# Swapping side chains at a nanobody's interface with UPF0146 protein B2G88_15775

The surface this nanobody covers is a patch of strands, loops and helix ends on UPF0146 protein B2G88_15775 from Natronolimnobius baerhuensis. It mixes acidic side chains with small residues that leave the backbone accessible.

Target sequence: MINYLTRFEHVVEIGIGRRTDLAVTLENAGVSVVATDITQREVPAGVEFVEDDIVDPDLAVYADADAIYARNLPPELHRPALEVAREVDTAFYFTTLGGDQPTVPVERKTVQEGTLYVAHDGDEQST

Starting nanobody: QVQLVESGGGLVQPGRSLRLSCAASGYERRIFFMAWYRQAPGKQRELVASITSNGRTNYADSVKGRFTISRDNGKNTVYLQMNSLKPEDTAVYYCNVGSPNYWGQGTQVTVSS

Predicted complex (target, then binder):
């Protein structure tokens, strides 16, 4: 996942929870990160946190992002997150937990931690 | 080489105001995130306020309504207007720029009667 995200200048993580390791790595690599969750979370220095629910989003949170991404995204959030990505015309990357399958059309990328799903690729908009 | 230069700290009486500024230089890319942190003796560093390039702000609960963060994107400069200062605001205040994290050397703010 990290190698696909370090190409961007600005990204949004959906549902950061207590797992801040990816956001720290991206920040150290010079990628600006906004972290979102439905519950207030502590986030690393240099990361903005925004309390937001992807099923009832404030689109301004996502509008400047080069990509949005989520780790272990629950299946019920696949469609809402895709709809936000399409509305703001940004790339959308996610992984799933266990044997959960994507509920939206995806391209699959093999990465060290398993399968990365690409539901909306911003580069396709430029061709 | 990235440099952050803080200014505006000092000793003031309770109820007075200070304005901190921090100029970032040597940055060749858009600065998305600028913030002020503070650290009092024997305490952990805490976020005071942050501002993004689109003007979205966040404040620690302890400073809401008293402090205002702002930025001048053309100068890569962030400001902290600190009103109604209290003794518990006494700390070293650090400028922060994210992605990657850079820190100023800090400016002392002391609020004492």
């Amino acid at each position: 996942m990290i190698n696909y995200l370090t190409r961007f200048e600005h990204v949004v993580e959906i549902g950061i929870g207590r797992r801040t390791d990816l956001a720290v790595t991206l920040e150290n690599a010079g990628v600006s990160v906004v972290a979102t969750d439905i519950t207030q979370r502590e986030v690393p220095a240099g990361v903005e946190f925004v309390e937001d629910d992807i099923v009832d989003p404030d689109l301004a949170v996502y509008a400047d992002a080069d990509a949005i991404y989520a780790r272990n995204l629950p299946p019920e959030l696949h469609r809402p997150a895709l709809e936000v990505a399409r509305e703001v015309d940004t790339a959308f990357y996610f992984t799933t937990l266990g044997g959960d399958q994507p509920t939206v059309p995806v391209e699959r990328k093999t990465v060290q931690e398993g399968t990365l799903y690409v539901a909306h690729d911003g580069d396709e908009q430029s061709t | 080489q990235v440099q952050l230069v803080e200014s505006g700290g000092g000793l003031v009486q309770p109820g007075r105001s200070l304005r901190l500024s921090c100029a970032a230089s040597g940055y060749e890319r858009r600065i998305f995130f600028m913030a002020w942190y503070r650290q009092a003796p024997g305490k952990q560093r805490e976020l005071v306020a942050s501002i993004t390039s689109n003007g979205r702000t966040n404040y620690a609960d302890s400073v809401k309504g008293r402090f205002t963060i702002s930025r001048d994107n053309g100068k890569n400069t962030v400001y902290l207007q600190m009103n109604s200062l209290k003794p518990e605001d006494t700390a070293v205040y650090y400028c922060n720029v994210g992605s990657p994290n850079y820190w100023g050397q800090g400016t002392q703010v002391t609020v004492s009667s």

Every structure here, and every gain, loss or lack of change, is a computed estimate rather than a measurement. Nanobody residues are numbered sequentially along the chain, not by an antibody scheme. Each trial is compared with the parent sequence, meaning the best design so far.

## Trial 1

What does T52L do in CDR2? The variant ranks far worse. Thr52 lies against the target's Glu48, whereas the leucine version cannot be placed reliably on the target. Leucine is larger and has no hydroxyl, so it may fit poorly beside this carboxylate.

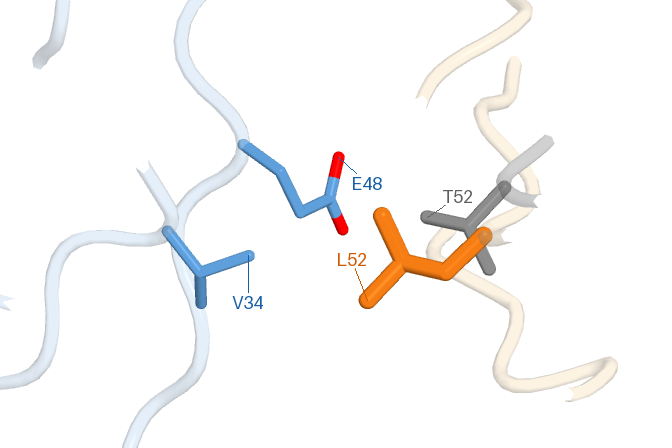
T52L near target Val34 and Glu48, with the old side chain gray, the new one orange and target residues blue. The close-ups each come from a single predicted structure, whose polar contacts are dashed; some don't hold up in repeat predictions, and the text doesn't count them.

## Trial 2

How does the design respond to N101G in CDR3? Predicted affinity decreases sharply. Asn101 rests against target Ala45 and hydrogen-bonds to the backbone of Ala45 and Gly46. Glycine has no side chain to hold that loop, which may be why no dependable pose emerges.

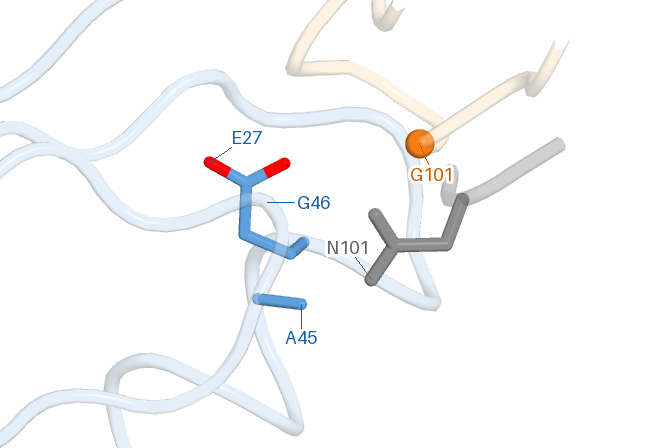
N101G beside target Glu27, Ala45 and Gly46.

## Trial 3

What follows from pairing F33H in CDR1 with N58R in CDR2? The pair ranks far worse. Phe33 covers target Gly46, Val47 and Glu48, while Asn58 only grazes Glu48 and Phe49. The variant's placement is uncertain. Histidine may be too polar for that stretch, but either swap could be responsible.

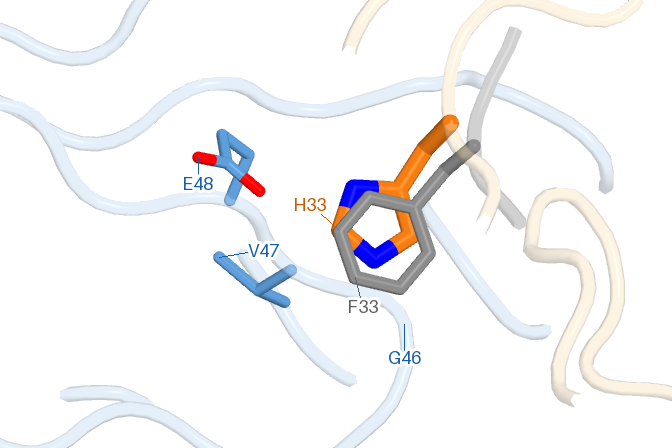
F33H with target Gly46, Val47 and Glu48.

## Trial 4

How does T52K fare? It ranks far below the parent sequence. Lysine could in principle pair with target Glu48, which Thr52 touches, yet the model finds no convincing complex. Opposite charge apparently cannot make up for losing threonine's compact shape.

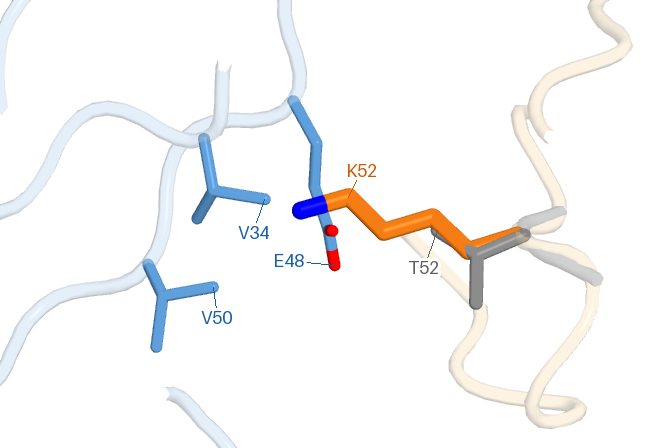
T52K overlaid on the parent's pose, near target Val34, Glu48 and Val50.

## Trial 5

What is the effect of N101S? There is a large decrease in predicted affinity, and the pose becomes unreliable. Serine can form hydrogen bonds but is shorter than asparagine. Together with the glycine result, this suggests that reaching the target backbone at Ala45 and Gly46 takes the amide's length and geometry.

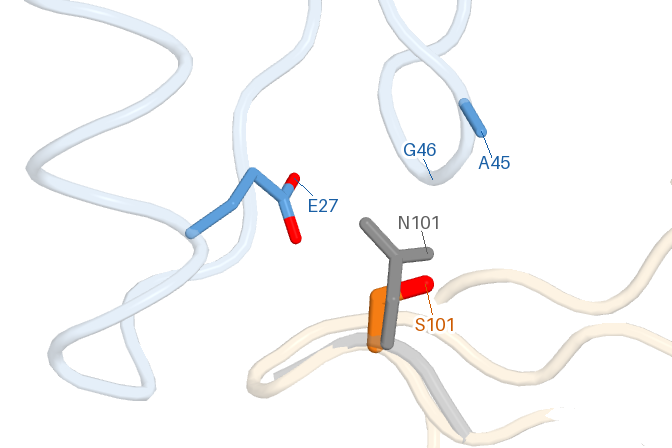
N101S near target Glu27, Ala45 and Gly46.

## Trial 6

Where does T52R leave the design? It ranks far worse. Threonine's contact with target Glu48 gives way to an unsettled arrangement. Arginine, like leucine and lysine, is larger than threonine, so crowding is a plausible common cause.

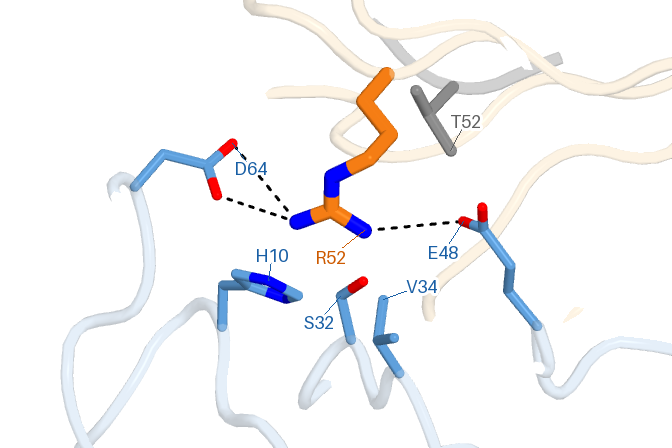
T52R among target His10, Ser32, Val34, Glu48 and Asp64.

## Trial 7

What happens when F32R in CDR1 accompanies N54V in CDR2? Predicted affinity decreases steeply. Phe32 lies over target His10 and Ser32, and Asn54 hydrogen-bonds to target Asp64. The swaps remove both an aromatic face and a hydrogen-bond donor, and no trustworthy pose remains. Their separate effects are unknown.

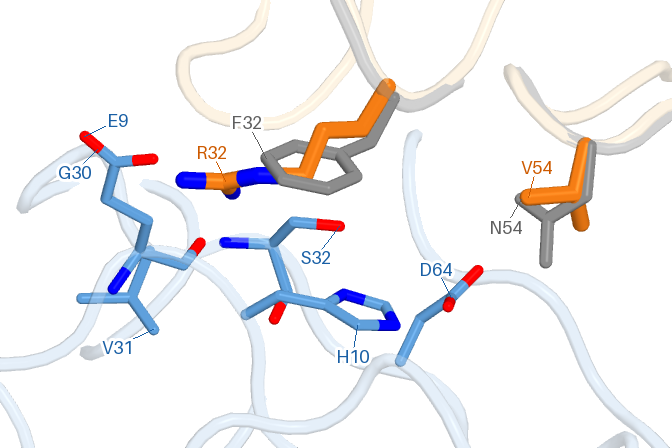
F32R and N54V on the parent's pose, with target residues including His10, Ser32 and Asp64.

## Trial 8

What does N58V do alone? The design ranks far worse and lacks a well-defined position on the target. Asn58 only brushes target Glu48 and Phe49, so its contacts do not explain a loss this large. A branched, nonpolar side chain may simply suit this polar edge poorly.

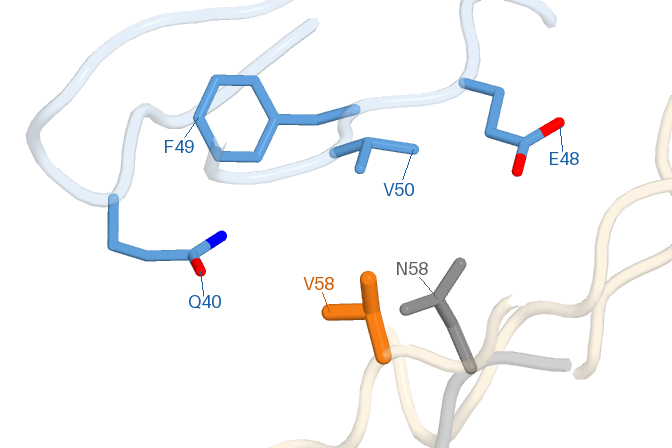
N58V near target Gln40, Glu48, Phe49 and Val50.

## Trial 9

How do F33V and S99D, in CDR1 and CDR3, perform together? They rank far worse, with no credible pose. Ser99 hydrogen-bonds to target Glu27 and the backbone of Val31 and Ser32, and also touches Gly30. Aspartate would put negative charge beside Glu27, while valine may cover Gly46 to Glu48 less fully than Phe33. Either could contribute.

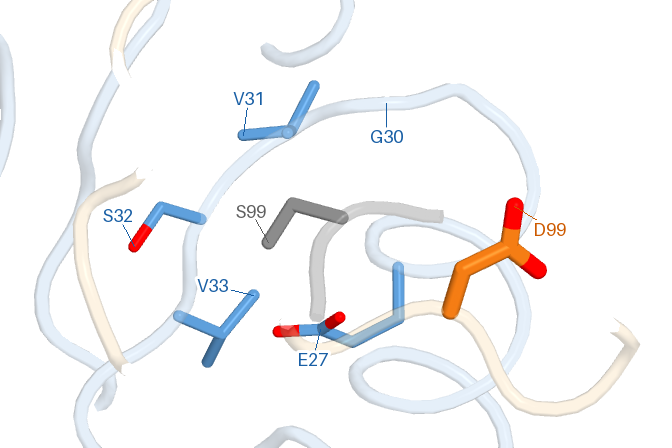
S99D laid onto the parent's pose, beside target Glu27 and Gly30 through Val33.

## Trial 10

What comes of P100L in CDR3? Predicted affinity decreases greatly. Pro100 sits against Asn28 in a target helix, and the leucine variant cannot be docked with confidence. Proline restricts the backbone, so it may also hold its neighbors Ser99 and Asn101 in position for their hydrogen bonds.

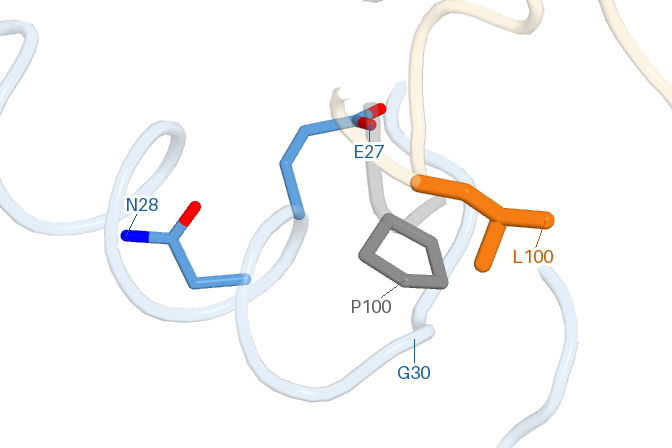
P100L overlaid on the parent's pose, near target Glu27, Asn28 and Gly30.

## Trial 11

What happens when F33L accompanies N58K? The pair ranks better, and both swaps enter the parent sequence. Leu33 keeps phenylalanine's contacts with target Gly46, Val47 and Glu48, so a ring is not required there. Lys58 replaces a glancing contact with a salt bridge to target Glu48 and a hydrogen bond to the backbone of Phe49.

Other binder residues adjust. Arg29 gains a hydrogen bond to the target's Phe8 backbone, and Phe32 now touches Glu48. Arg56 meets target Val50 and trades its salt bridge with Glu48 for one with target Asp58. Asn54 loses its hydrogen bond to Asp64, and Ser99 its bond to the Val31 backbone. Lysine's new interactions are a plausible source of the gain, but neither swap is tested alone.

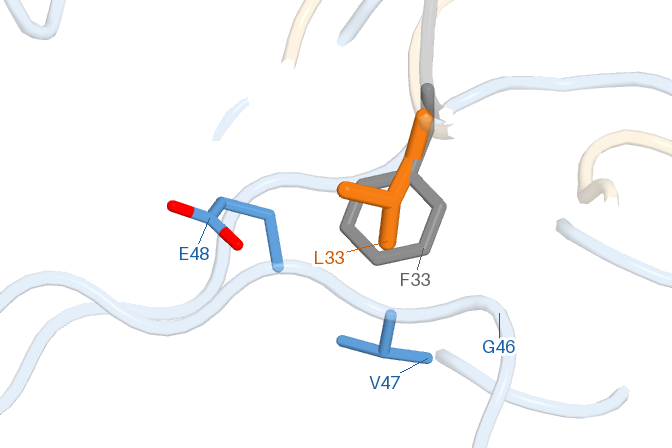
F33L against target Gly46, Val47 and Glu48.

## Trial 12

What do F32S and K58F do together? The variant ranks far worse, and its pose is doubtful. Phe32 spans target His10, Ser32, Val34 and Glu48, more surface than serine could cover. Phenylalanine at binder position 58 cannot reproduce lysine's salt bridge to Glu48 or its side-chain hydrogen bonding. Both losses could matter.

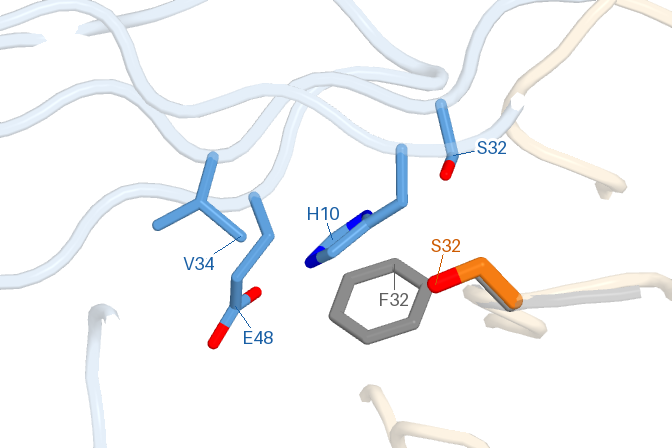
F32S on the parent's pose, with target His10, Ser32, Val34 and Glu48.

## Trial 13

How does R56K in CDR2 compare with the parent sequence? Its predicted affinity decreases by a wide margin. Arg56 lies against target Val50 and pairs with target Asp58, while the lysine variant has no secure placement. The charge is unchanged, so arginine's reach or its flat guanidinium group probably matters.

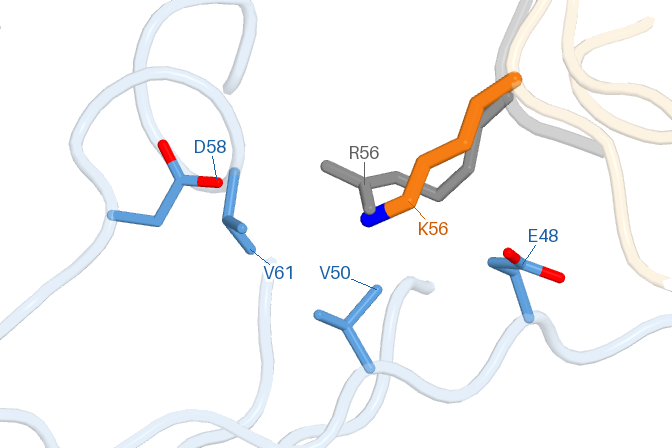
R56K overlaid on the parent's pose, near target Glu48, Val50, Asp58 and Val61.

## Trial 14

What is the result of F32Y? It ranks far worse, without a reliable pose. Tyrosine keeps the ring that covers target His10, Ser32, Val34 and Glu48, and adds a hydroxyl at its tip. That group may point somewhere it cannot be accommodated, though the contacts do not settle the cause.

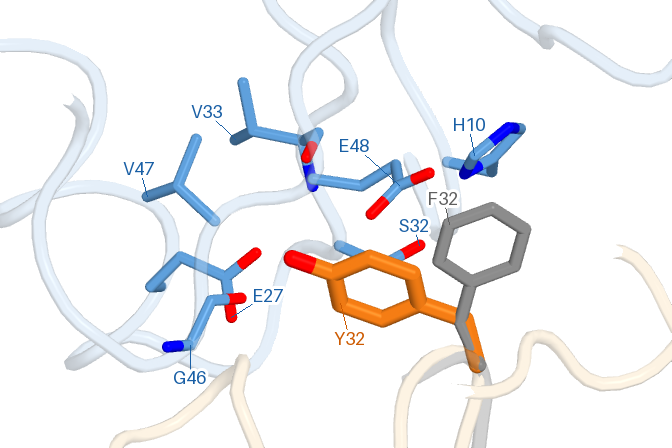
F32Y on the parent's pose, among target residues including His10, Ser32 and Glu48.

## Trial 15

How does the combination of L33W and S99E fare? Predicted affinity decreases heavily, and the model cannot settle on a complex. Tryptophan may crowd target Gly46 to Glu48, where Leu33 fits. Glutamate replaces the serine bonded to target Glu27 and the Ser32 backbone, inviting repulsion. As in trial 9, the acid arrives with a second swap and cannot be blamed alone.

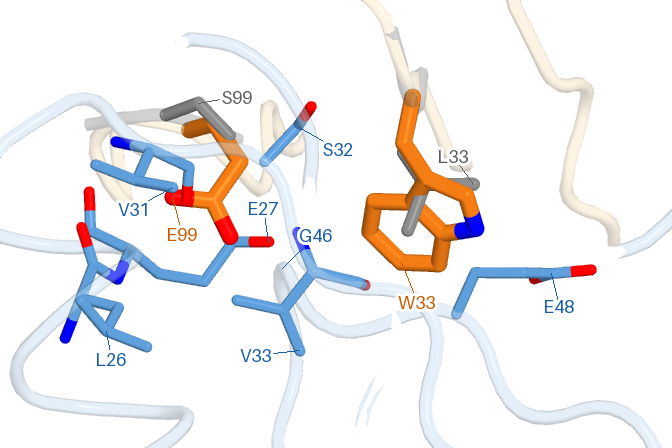
S99E and L33W laid onto the parent's pose, with target residues including Glu27, Ser32, Gly46 and Glu48.

## Trial 16

What does N54L change? The design ranks far worse. In this parent sequence Asn54 only skims target Asp64. Leucine makes fuller contact with it, but binder Arg56 loses its salt bridge to target Asp58. A nonpolar group against a carboxylate is probably a poor exchange for that charge pair.

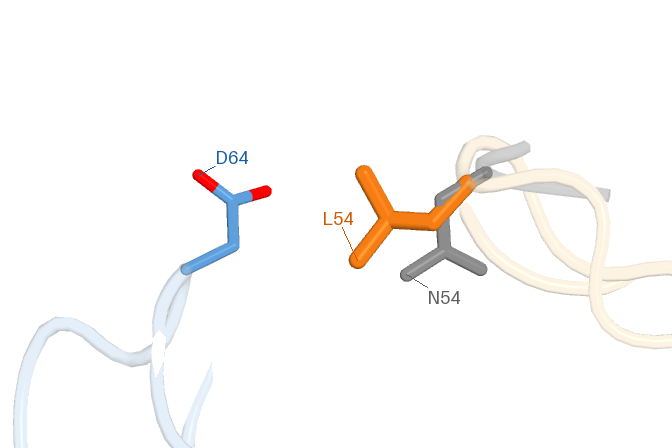
N54L beside target Asp64.

## Trial 17

Where does T52G rank? Far worse than the parent sequence, with an uncertain pose. Glycine removes the side chain that meets target Glu48 and may loosen CDR2. Since both larger and smaller replacements lose, the position seems to need something close to threonine's own shape and chemistry.

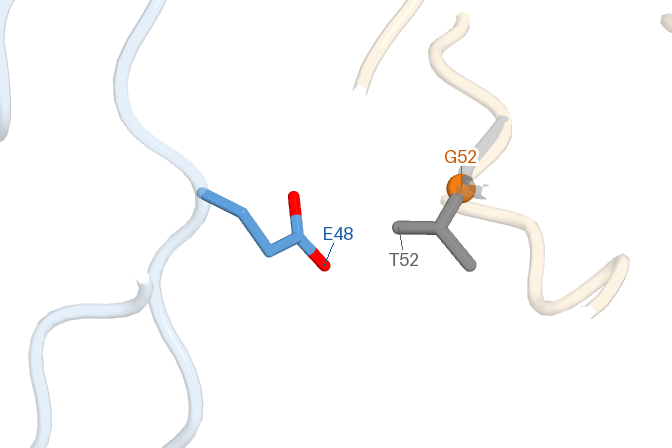
T52G overlaid on the parent's pose, beside target Glu48.

## Trial 18

What is the effect of F32W? Predicted affinity increases, and the swap joins the parent sequence. Trp32 retains contact with target His10, Ser32 and Val34, extends to Asp64, and hydrogen-bonds to Glu48, which phenylalanine only touches. The indole probably helps by combining a broader face with an NH donor, placed differently from tyrosine's hydroxyl.

Nearby, binder Asn54 regains its hydrogen bond to target Asp64. Arg56 switches its salt bridge from target Asp58 back to Glu48, and binder Lys58 loses its own bridge to Glu48.

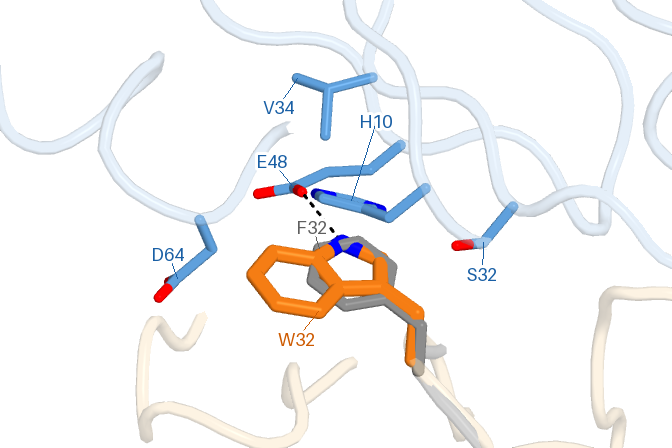
F32W with target His10, Ser32, Val34, Glu48 and Asp64.

## Trial 19

How does N54K fare? It ranks far worse. Asn54 hydrogen-bonds to target Asp64, and although lysine offers that residue an opposite charge, no dependable pose results. Alongside the leucine result, this suggests that a short polar side chain suits the position best.

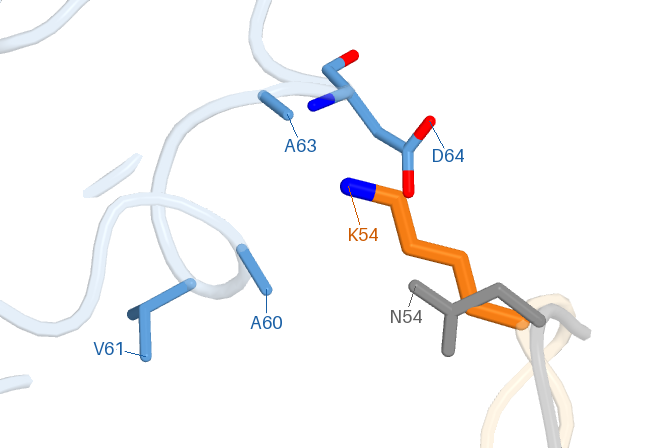
N54K on the parent's pose, near target Ala60, Val61, Ala63 and Asp64.

## The resulting design

The best design comes from trial 18 and carries F32W, F33L and N58K. It ranks far better than the starting nanobody, and its interface is predicted with confidence.

Final nanobody: QVQLVESGGGLVQPGRSLRLSCAASGYERRIWLMAWYRQAPGKQRELVASITSNGRTKYADSVKGRFTISRDNGKNTVYLQMNSLKPEDTAVYYCNVGSPNYWGQGTQVTVSS

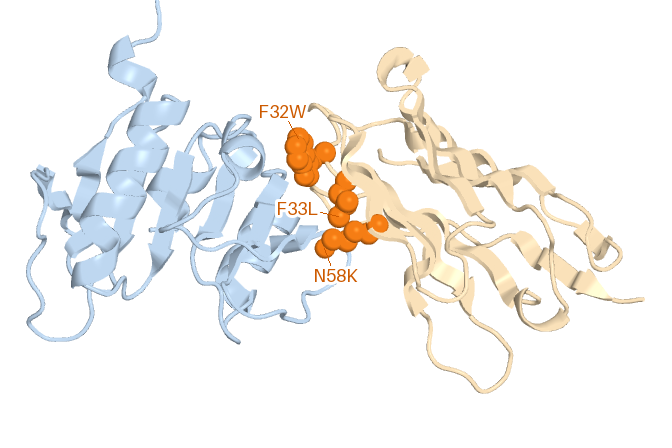
The whole final complex, with the target pale blue, the binder pale orange and side chains that differ from the start as orange spheres.

## What this target wants from a binder

The predictions favor surrounding target Glu48 with complementary side chains. Binder Trp32 hydrogen-bonds to it while covering the neighboring strands, Leu33 supplies a medium-sized nonpolar contact, Thr52 fits compactly against it, and Arg56 provides a salt bridge. At the edges, Asn54 bonds to target Asp64 and Lys58 to the backbone of target Phe49. The evidence for Leu33 and Lys58 is joint.

They also favor polar groups that reach the target's backbone: Ser99 at Ser32, with further bonds to Glu27, and Asn101 at Ala45. Between them, rigid Pro100 meets target Asn28. Several untested binder residues complete the modelled interface. Arg29 bonds to the backbone of target Phe8 and Gly30, Asn96 bonds to that of Gly46, and framework residues Tyr37 and Trp103 flank Ala45.

The predictions argue against resizing Thr52, shortening Asn101, replacing Pro100, or using tyrosine at 32, lysine at 56, leucine at 54 or valine at 58. Acids at 99 look unfavorable too, though they appear only in paired swaps. Although the surface is acidic, added positive charge at 52 or 54 ranks far worse, so a side chain's length and shape appear to matter as much as its charge.